Scientist: A phenylalanine on a target helix offers its aromatic ring to this binding site. The target is an XRE family transcriptional regulator from Mycobacteriales, possibly one domain of it: MRLISKQAFRDYMKHRGMTNEELAREAKCSPSSIAFLRSRGKSARNTVGPDTARRIEEALNAPPGSLFSAQVLVASPSVNRGAA

The starting design is a 93-residue minibinder: SFEDLVQQLTNIIEDGDFILDEISRDGRESEYAVNSVVAEVKRRIANKIREALPGEPRLQREARRRVAGRLRRLEELAERVKERLREIRRANQ

Here is the predicted structure of the unmutated complex.
């Protein structure tokens, strides 16, 4: 599951008043996982497992699928661009 | 290229620096959260090197060498942040 928008994620956490550690406890992940999901740095991966993504959305009272989307698991991105 | 890899590793460490600075200013996180950030930076560096340089142990060592100074500075920052968090807790008692 890939984070759709870092700004939306940061806004949800701010609105709920949750620290990285508090959300991590609810989502059963490390505080650093939450911290890097929030970060706007150039570091790459913004992904978590499906269970973690669901737990984060639940803990933040966000609609299912509103913060994370499924990754495309096809080996080549060009397959997705073959339409049209 | 190898230089692109070193830049990607540097970006991970700089991201860790910003996160630790945020934790220090906020003061509500625990020392566990600080340690977690450093461990994650190290994990991401190791994974990125392995992905970019499969079967290249000499280049992998060189990549680690290239960022070792920055990583040490991150660890030093983490220790200062943990000291600040301890001071905040003592002041609140």
């Amino acid at each position: 599951m890939r984070l759709i928008s870092k700004q939306a994620f940061r806004d949800y956490m701010k609105h709920r008043g949750m620290t990285n550690e508090e959300l991590a406890r609810e989502a059963k992940c490390s505080p650093s996982s939450i911290a890097f999901l929030r970060s706007r740095g150039k570091s790459a991966r913004n992904t978590v497992g499906p269970d973690t993504a669901r737990r984060i959305e639940e803990a933040l009272n966000a609609p299912p699928g509103s913060l994370f989307s499924a990754q495309v698991l096809v080996a080549s991105p060009s397959v997705n661009r073959g339409a049209a | 290229s190898f230089e692109d890899l070193v830049q990607q590793l540097t970006n991970i460490i700089e991201d860790g620096d910003f996160i630790l600075d945020e934790i220090s200013r906020d003061g509500r996180e625990s020392e566990y959260a600080v340690n977690s950030v450093v461990a994650e930076v190290k994990r991401r560096i190791a994974n990125k090197i392995r992905e970019a340089l499969p079967g290249e142990p000499r280049l992998q060592r060189e990549a680690r060498r290239r960022v070792a100074g920055r990583l040490r500075r991150l660890e030093e920052l983490a220790e200062r942040v943990k000291e600040r968090l301890r001071e905040i807790r003592r002041a609140n008692q």

How do they meet?

Colleague: Every structure and outcome here is computed, with no binding measurements behind it. The binder's first two helices lie against that ring, Phe36, and the second also covers target Pro31 and Ser32. The loop between them meets target Thr19, Asn20 and Glu21.

Scientist: What happens on changing binder alanine 33 to arginine?

Colleague: Predicted binding is greatly reduced. Ala33, in the second helix, rests against target Pro31, and with arginine the model finds no reliable placement for the binder. A long, charged side chain probably cannot fit where a methyl group sits.

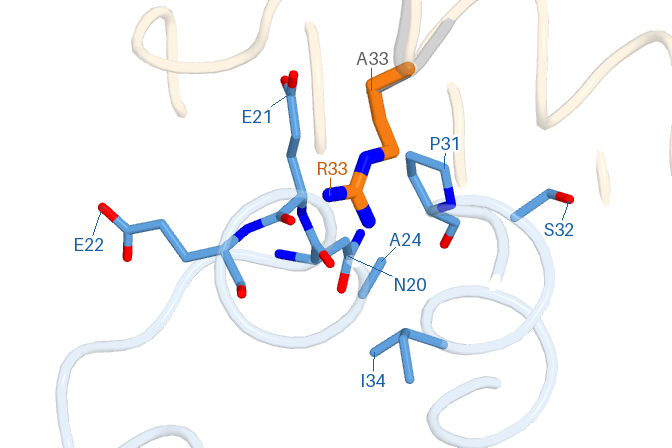
Alanine 33 to arginine is overlaid on the earlier pose, with the old side chain gray, the new one orange and target residues, including Pro31 and Ser32, blue. These views use one predicted model apiece and draw its polar contacts as dashes; the description keeps to bonds found in a majority of the models.

Scientist: What about asparagine 11 to arginine, tyrosine 32 to leucine and glutamate 40 to aspartate together?

Colleague: That variant scores far below the starting design. Originally Asn11 touches target Lys42, Tyr32 lies against target Glu21 and Pro31, and Glu40 meets target Ser32 and Phe36. The new complex is too uncertain to interpret, and no single substitution can be blamed.

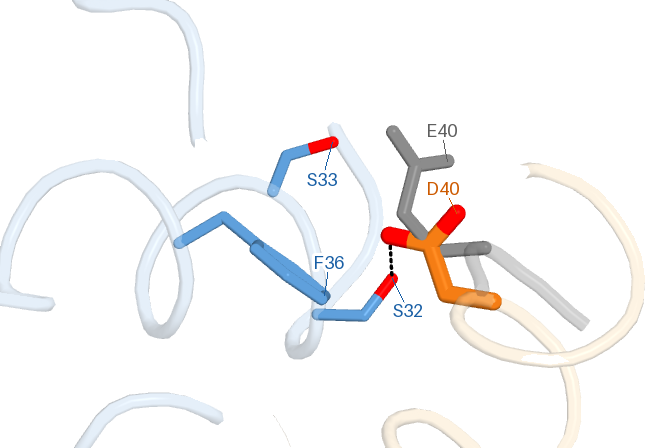
Glutamate 40 to aspartate is shown beside target Ser32, Ser33 and Phe36.

Scientist: And glutamate 29 to glutamine, in the loop?

Colleague: It is less likely to bind, by the model. Glu29 hydrogen-bonds to target Asn20 and to the backbone of Asn20 and Glu21, whereas glutamine only grazes Asn20. Binder Val37 also leaves target Ser32. The carboxylate's hydrogen bonds seem to outweigh any repulsion from target Glu21.

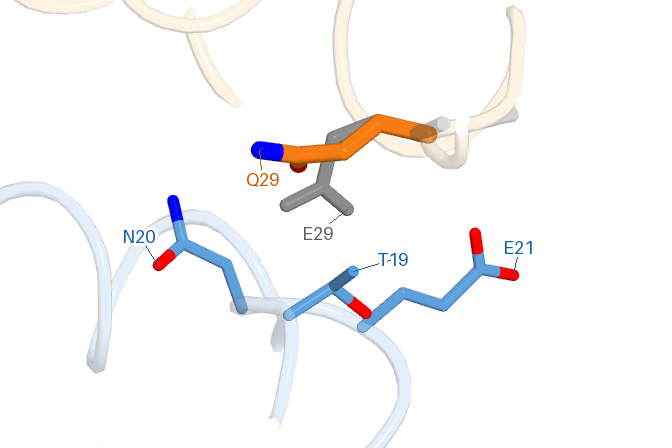
Glutamate 29 to glutamine appears with target Thr19, Asn20 and Glu21.

Scientist: How does a variant combining aspartate 15 to leucine, glycine 16 to alanine and glutamate 29 to leucine fare?

Colleague: Predicted binding is sharply reduced, with no dependable arrangement of the chains. Asp15 normally hydrogen-bonds to target Ser43, while Gly16 has no steady partner. Leucine's side chain cannot replace the hydrogen bonds of Asp15 or Glu29, a plausible cause, though the effects are not separated.

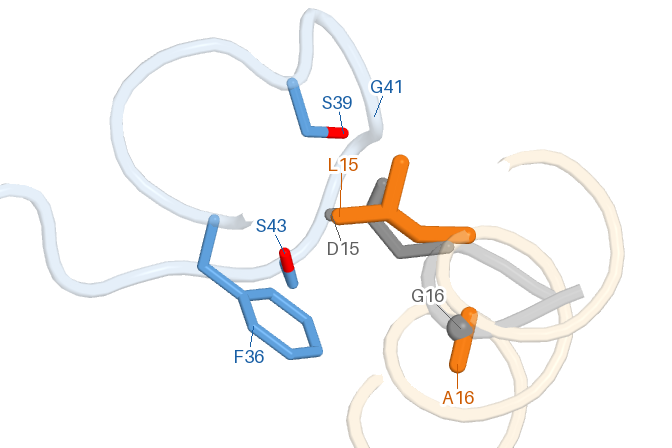
Aspartate 15 to leucine and glycine 16 to alanine are overlaid on the earlier pose near target Phe36 and Ser43.

Scientist: What does arginine 28 to glutamine do?

Colleague: Predicted binding is essentially unchanged, so the starting design remains the running best. This loop arginine leans on target Thr19, which glutamine only brushes, and binder Val37 loses target Ser32. Neither loss appears costly here.

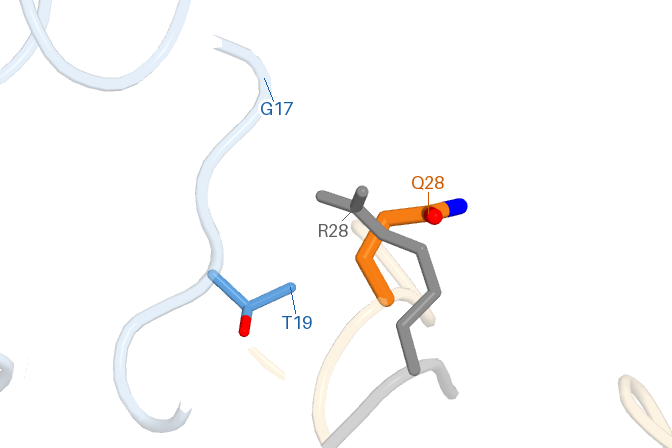
Arginine 28 to glutamine is drawn with target Gly17 and Thr19.

Scientist: And glycine 16 to proline?

Colleague: It scores below the running best. Proline reaches target Phe36, which glycine does not, and the backbones of binder Ile12 and Asp15 gain hydrogen bonds to target Ser43 and Ser39, respectively. These gains do not explain the decline. Proline lacks a backbone amide hydrogen and may strain the first helix.

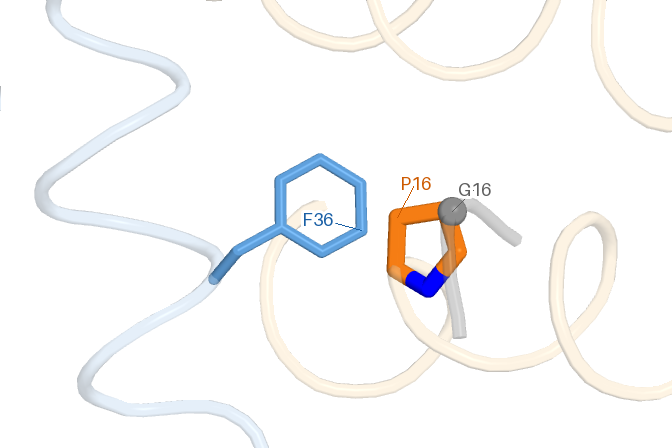
Glycine 16 to proline is shown beside target Phe36.

Scientist: What about aspartate 15 to alanine?

Colleague: Predicted binding is reduced. Alanine still touches target Phe36 but gives up target Gly41 and Ser43, including the hydrogen bond. Binder Glu22 also loses its salt bridge to target Arg38, suggesting that Asp15 helps seat the whole first helix.

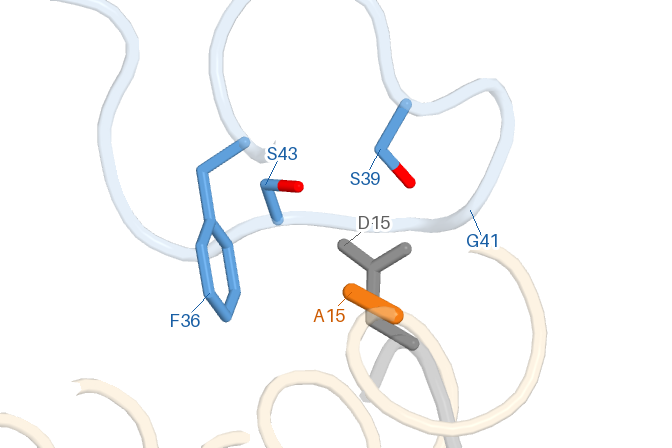
Aspartate 15 to alanine appears with target Phe36, Gly41 and Ser43.

Scientist: Suppose the substitutions are glutamate 29 to aspartate, arginine 44 to methionine and alanine 91 to arginine.

Colleague: This variant is more likely to bind, by the model, and all three carry forward in the new running best. Asp29 keeps the hydrogen bonds to target Asn20 and Glu21 with a shorter side chain. Met44, like arginine, lies against target Phe36, although binder Asp15 slips off that ring. Position 91, in the third helix, has no steady partner either way. A less flexible carboxylate or a nonpolar neighbor for the ring could help, but neither is tested alone.

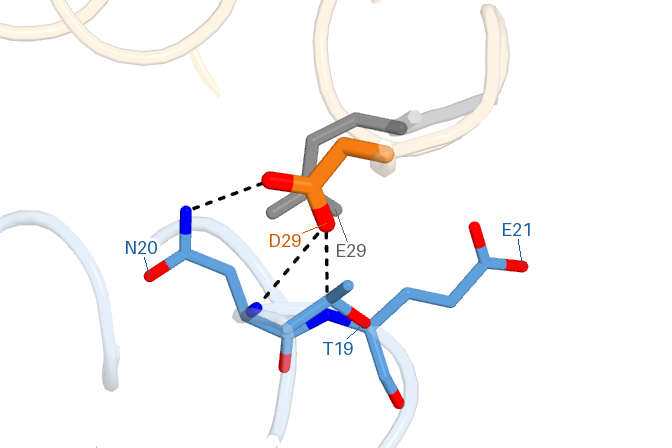
Glutamate 29 to aspartate is drawn with target Thr19, Asn20 and Glu21.

Scientist: What follows from changing arginine 64 to glutamate?

Colleague: It scores about level with the running best and is not kept. Neither side chain at this third-helix position holds on to the target, which may be why reversing the charge matters little.

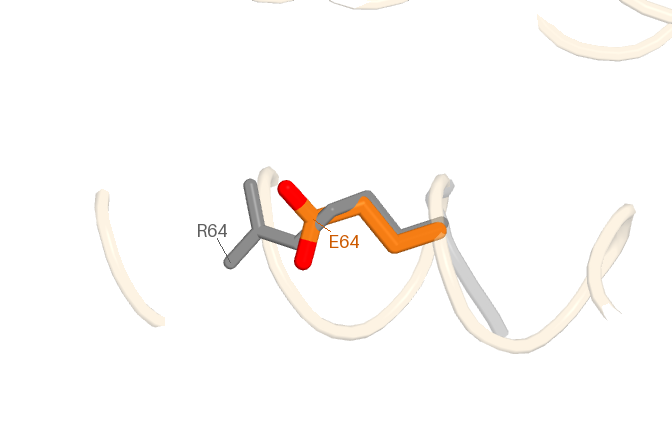
Arginine 64 to glutamate is shown with no target residue close enough to draw.

Scientist: And tyrosine 32 to methionine?

Colleague: By the model, that is less likely to bind. Tyrosine covers target Glu21 and Pro31, while methionine hardly reaches Glu21. Packing also disappears between binder Ala33 and target Pro31, and between binder Asp15 and target Ser43. A flat aromatic ring probably suits the proline surface better than a flexible chain.

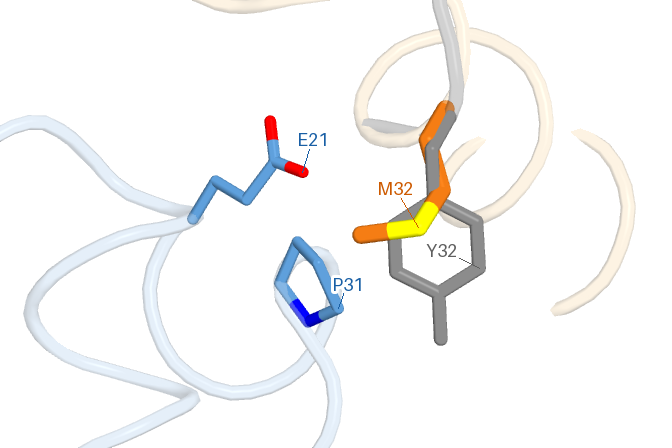
Tyrosine 32 to methionine appears beside target Glu21 and Pro31.

Scientist: How about isoleucine 19 to tryptophan?

Colleague: It scores far below the running best. Ile19, in the first helix, nestles among target Ala35, Phe36 and Ser39. With tryptophan, no convincing complex emerges. Both are hydrophobic, so the likely problem is the bulk of the indole ring.

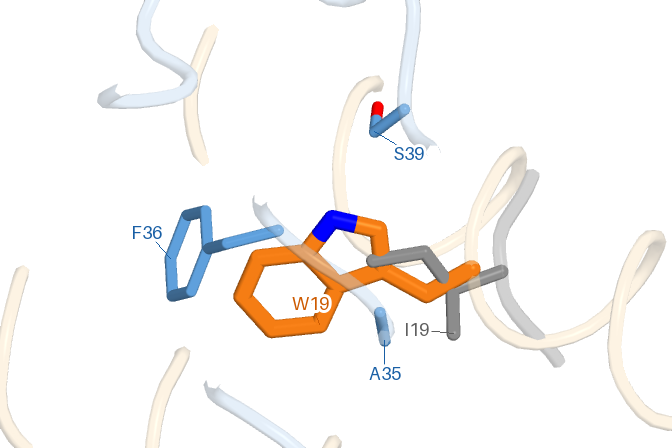
Isoleucine 19 to tryptophan is shown with target Ala35, Phe36 and Ser39.

Scientist: What does arginine 43 to valine do?

Colleague: Predicted binding stays about the same, and the arginine is retained. In the second helix, it sits near the similarly charged target Arg45, while valine makes no lasting contact. Removing that possible repulsion brings no evident benefit.

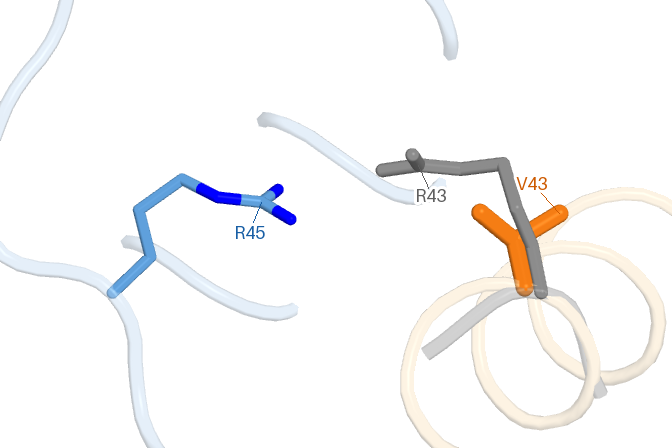
Arginine 43 to valine is drawn near target Arg45.

Scientist: And aspartate 29 to glycine?

Colleague: Predicted binding is greatly reduced. Glycine loses the hold on target Asn20 and Glu21 entirely. Backbone hydrogen bonds also vanish between binder Ser30 and target Glu21, and between binder Asp15 and target Lys42, while binder Ser36 leaves target Pro31. The aspartate seems to anchor more than its own loop, and glycine's flexibility may add to the damage.

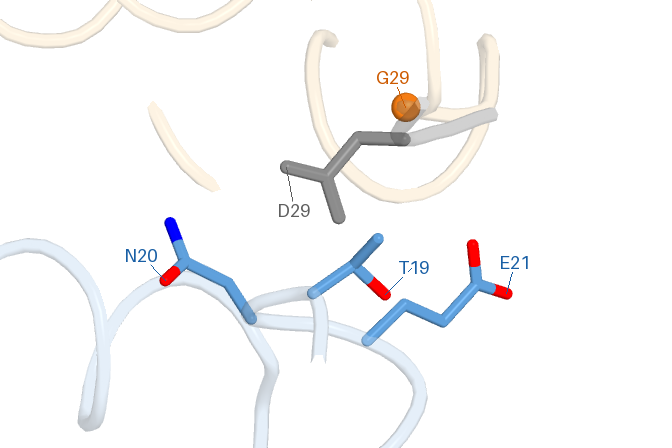
Aspartate 29 to glycine appears with target Thr19, Asn20 and Glu21.

Scientist: What about aspartate 15 to glutamine, glutamate 22 to leucine and valine 41 to glycine together?

Colleague: The variant is far less likely to bind, by the model, which cannot settle on a placement. In the running best, Asp15 hydrogen-bonds to the target backbone from Lys42 to Ala44, Glu22 forms salt bridges with target Arg10 and Arg38, and Val41 skims target Phe36. Losing the acids could undo those polar contacts, and glycine could loosen the second helix, but their shares are unknown.

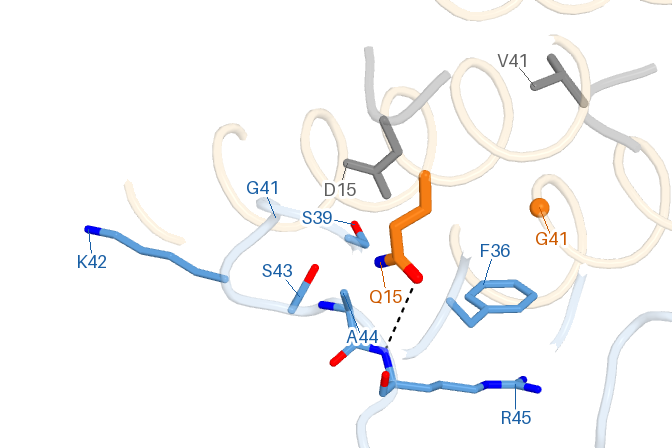
Aspartate 15 to glutamine and valine 41 to glycine are shown near target Phe36, Lys42, Ser43 and Ala44.

Scientist: How does arginine 28 to serine fare?

Colleague: It scores below the running best. Here Arg28 hydrogen-bonds to the backbone of target Gly17 and rests on target Thr19, which serine scarcely reaches. Binder Asp29 gains a hydrogen bond to Thr19, but binder Asp15 loses its bond to the target Lys42 backbone. Since glutamine is tolerated in the starting design, length may matter more than charge, though the backgrounds differ.

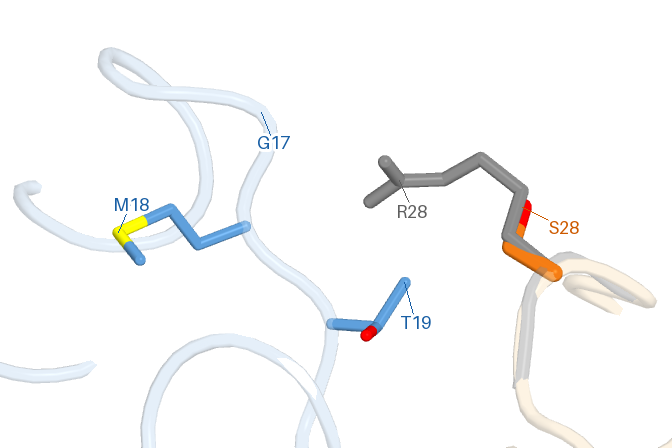
Arginine 28 to serine is drawn with target Gly17, Met18 and Thr19.

Scientist: And leucine 74 to phenylalanine?

Colleague: Predicted binding is improved, making this the running best. Neither residue at this third-helix position steadily touches the target, so contacts do not explain the gain. The larger ring might improve the binder's own packing.

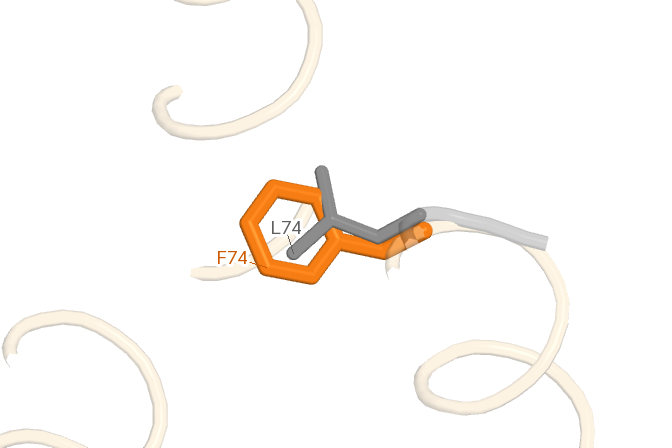
Leucine 74 to phenylalanine appears with no target residue close enough to draw.

Scientist: What about phenylalanine 18 to aspartate?

Colleague: It scores above the running best and is carried forward. This first-helix position has no stable target contact before or after, so the reason is uncertain. Added negative charge might complement the target's arginines and lysines from a distance.

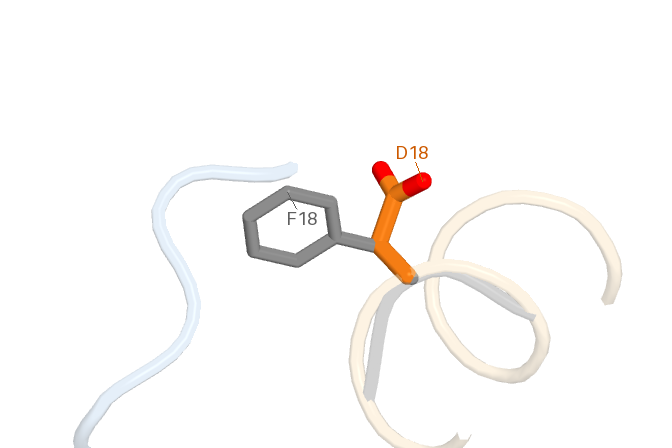
Phenylalanine 18 to aspartate is shown with no target residue within drawing range.

Scientist: And isoleucine 23 to glycine, tyrosine 32 to arginine and serine 36 to asparagine together?

Colleague: Predicted binding is reduced by a wide margin, and the binder's placement becomes unreliable. Beforehand, Ile23 grazes target Asn20, Tyr32 covers target Glu21 and Pro31, and Ser36 touches that proline while hydrogen-bonding to target Ser32. A disturbed fit around Pro31 or a weakened first helix could be responsible, and this variant cannot distinguish them.

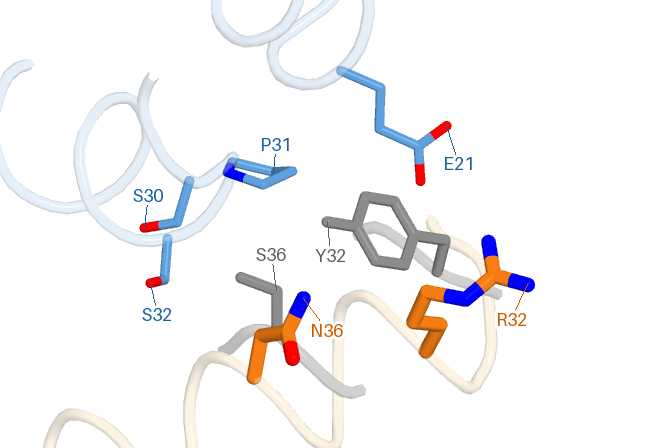
Serine 36 to asparagine and tyrosine 32 to arginine appear with target Glu21, Pro31 and Ser32.

Scientist: Which design is best overall?

Colleague: The one combining glutamate 29 to aspartate, arginine 44 to methionine, alanine 91 to arginine, leucine 74 to phenylalanine and phenylalanine 18 to aspartate. It scores far above the start, with a confidently predicted interface. Its sequence is: SFEDLVQQLTNIIEDGDDILDEISRDGRDSEYAVNSVVAEVKRMIANKIREALPGEPRLQREARRRVAGRLRRFEELAERVKERLREIRRRNQ

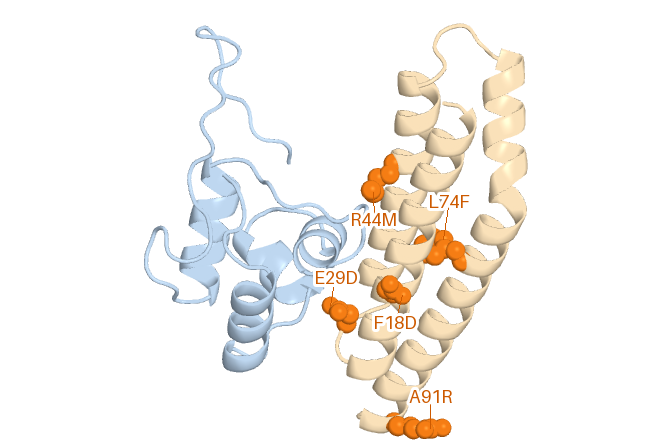
The final complex shows the target in pale blue, the binder in pale orange and the side chains that differ from the start as orange spheres.

Scientist: So what does this target want from a binder?

Colleague: The predictions favor carboxylates that hydrogen-bond to its backbone: binder Asp29 at target Asn20 and Glu21, and binder Asp15 at target Lys42 to Ala44. Binder Glu22 pairs with target Arg10 and Arg38, though its contribution is never isolated.

Around target Phe36, the favored design places moderately sized nonpolar side chains, Ile19, Val41 and Met44. At target Pro31 and Ser32, it offers aromatic Tyr32 and hydrogen-bonding Ser36, with a small residue at binder position 33. A long polar side chain seems to suit position 28, and Phe74 and Asp18 are favored without steady target contact.

The predictions argue against bulky replacements at binder positions 19 and 33, proline at 16, losing the ring at 32 and removing the acid at 15 or 29.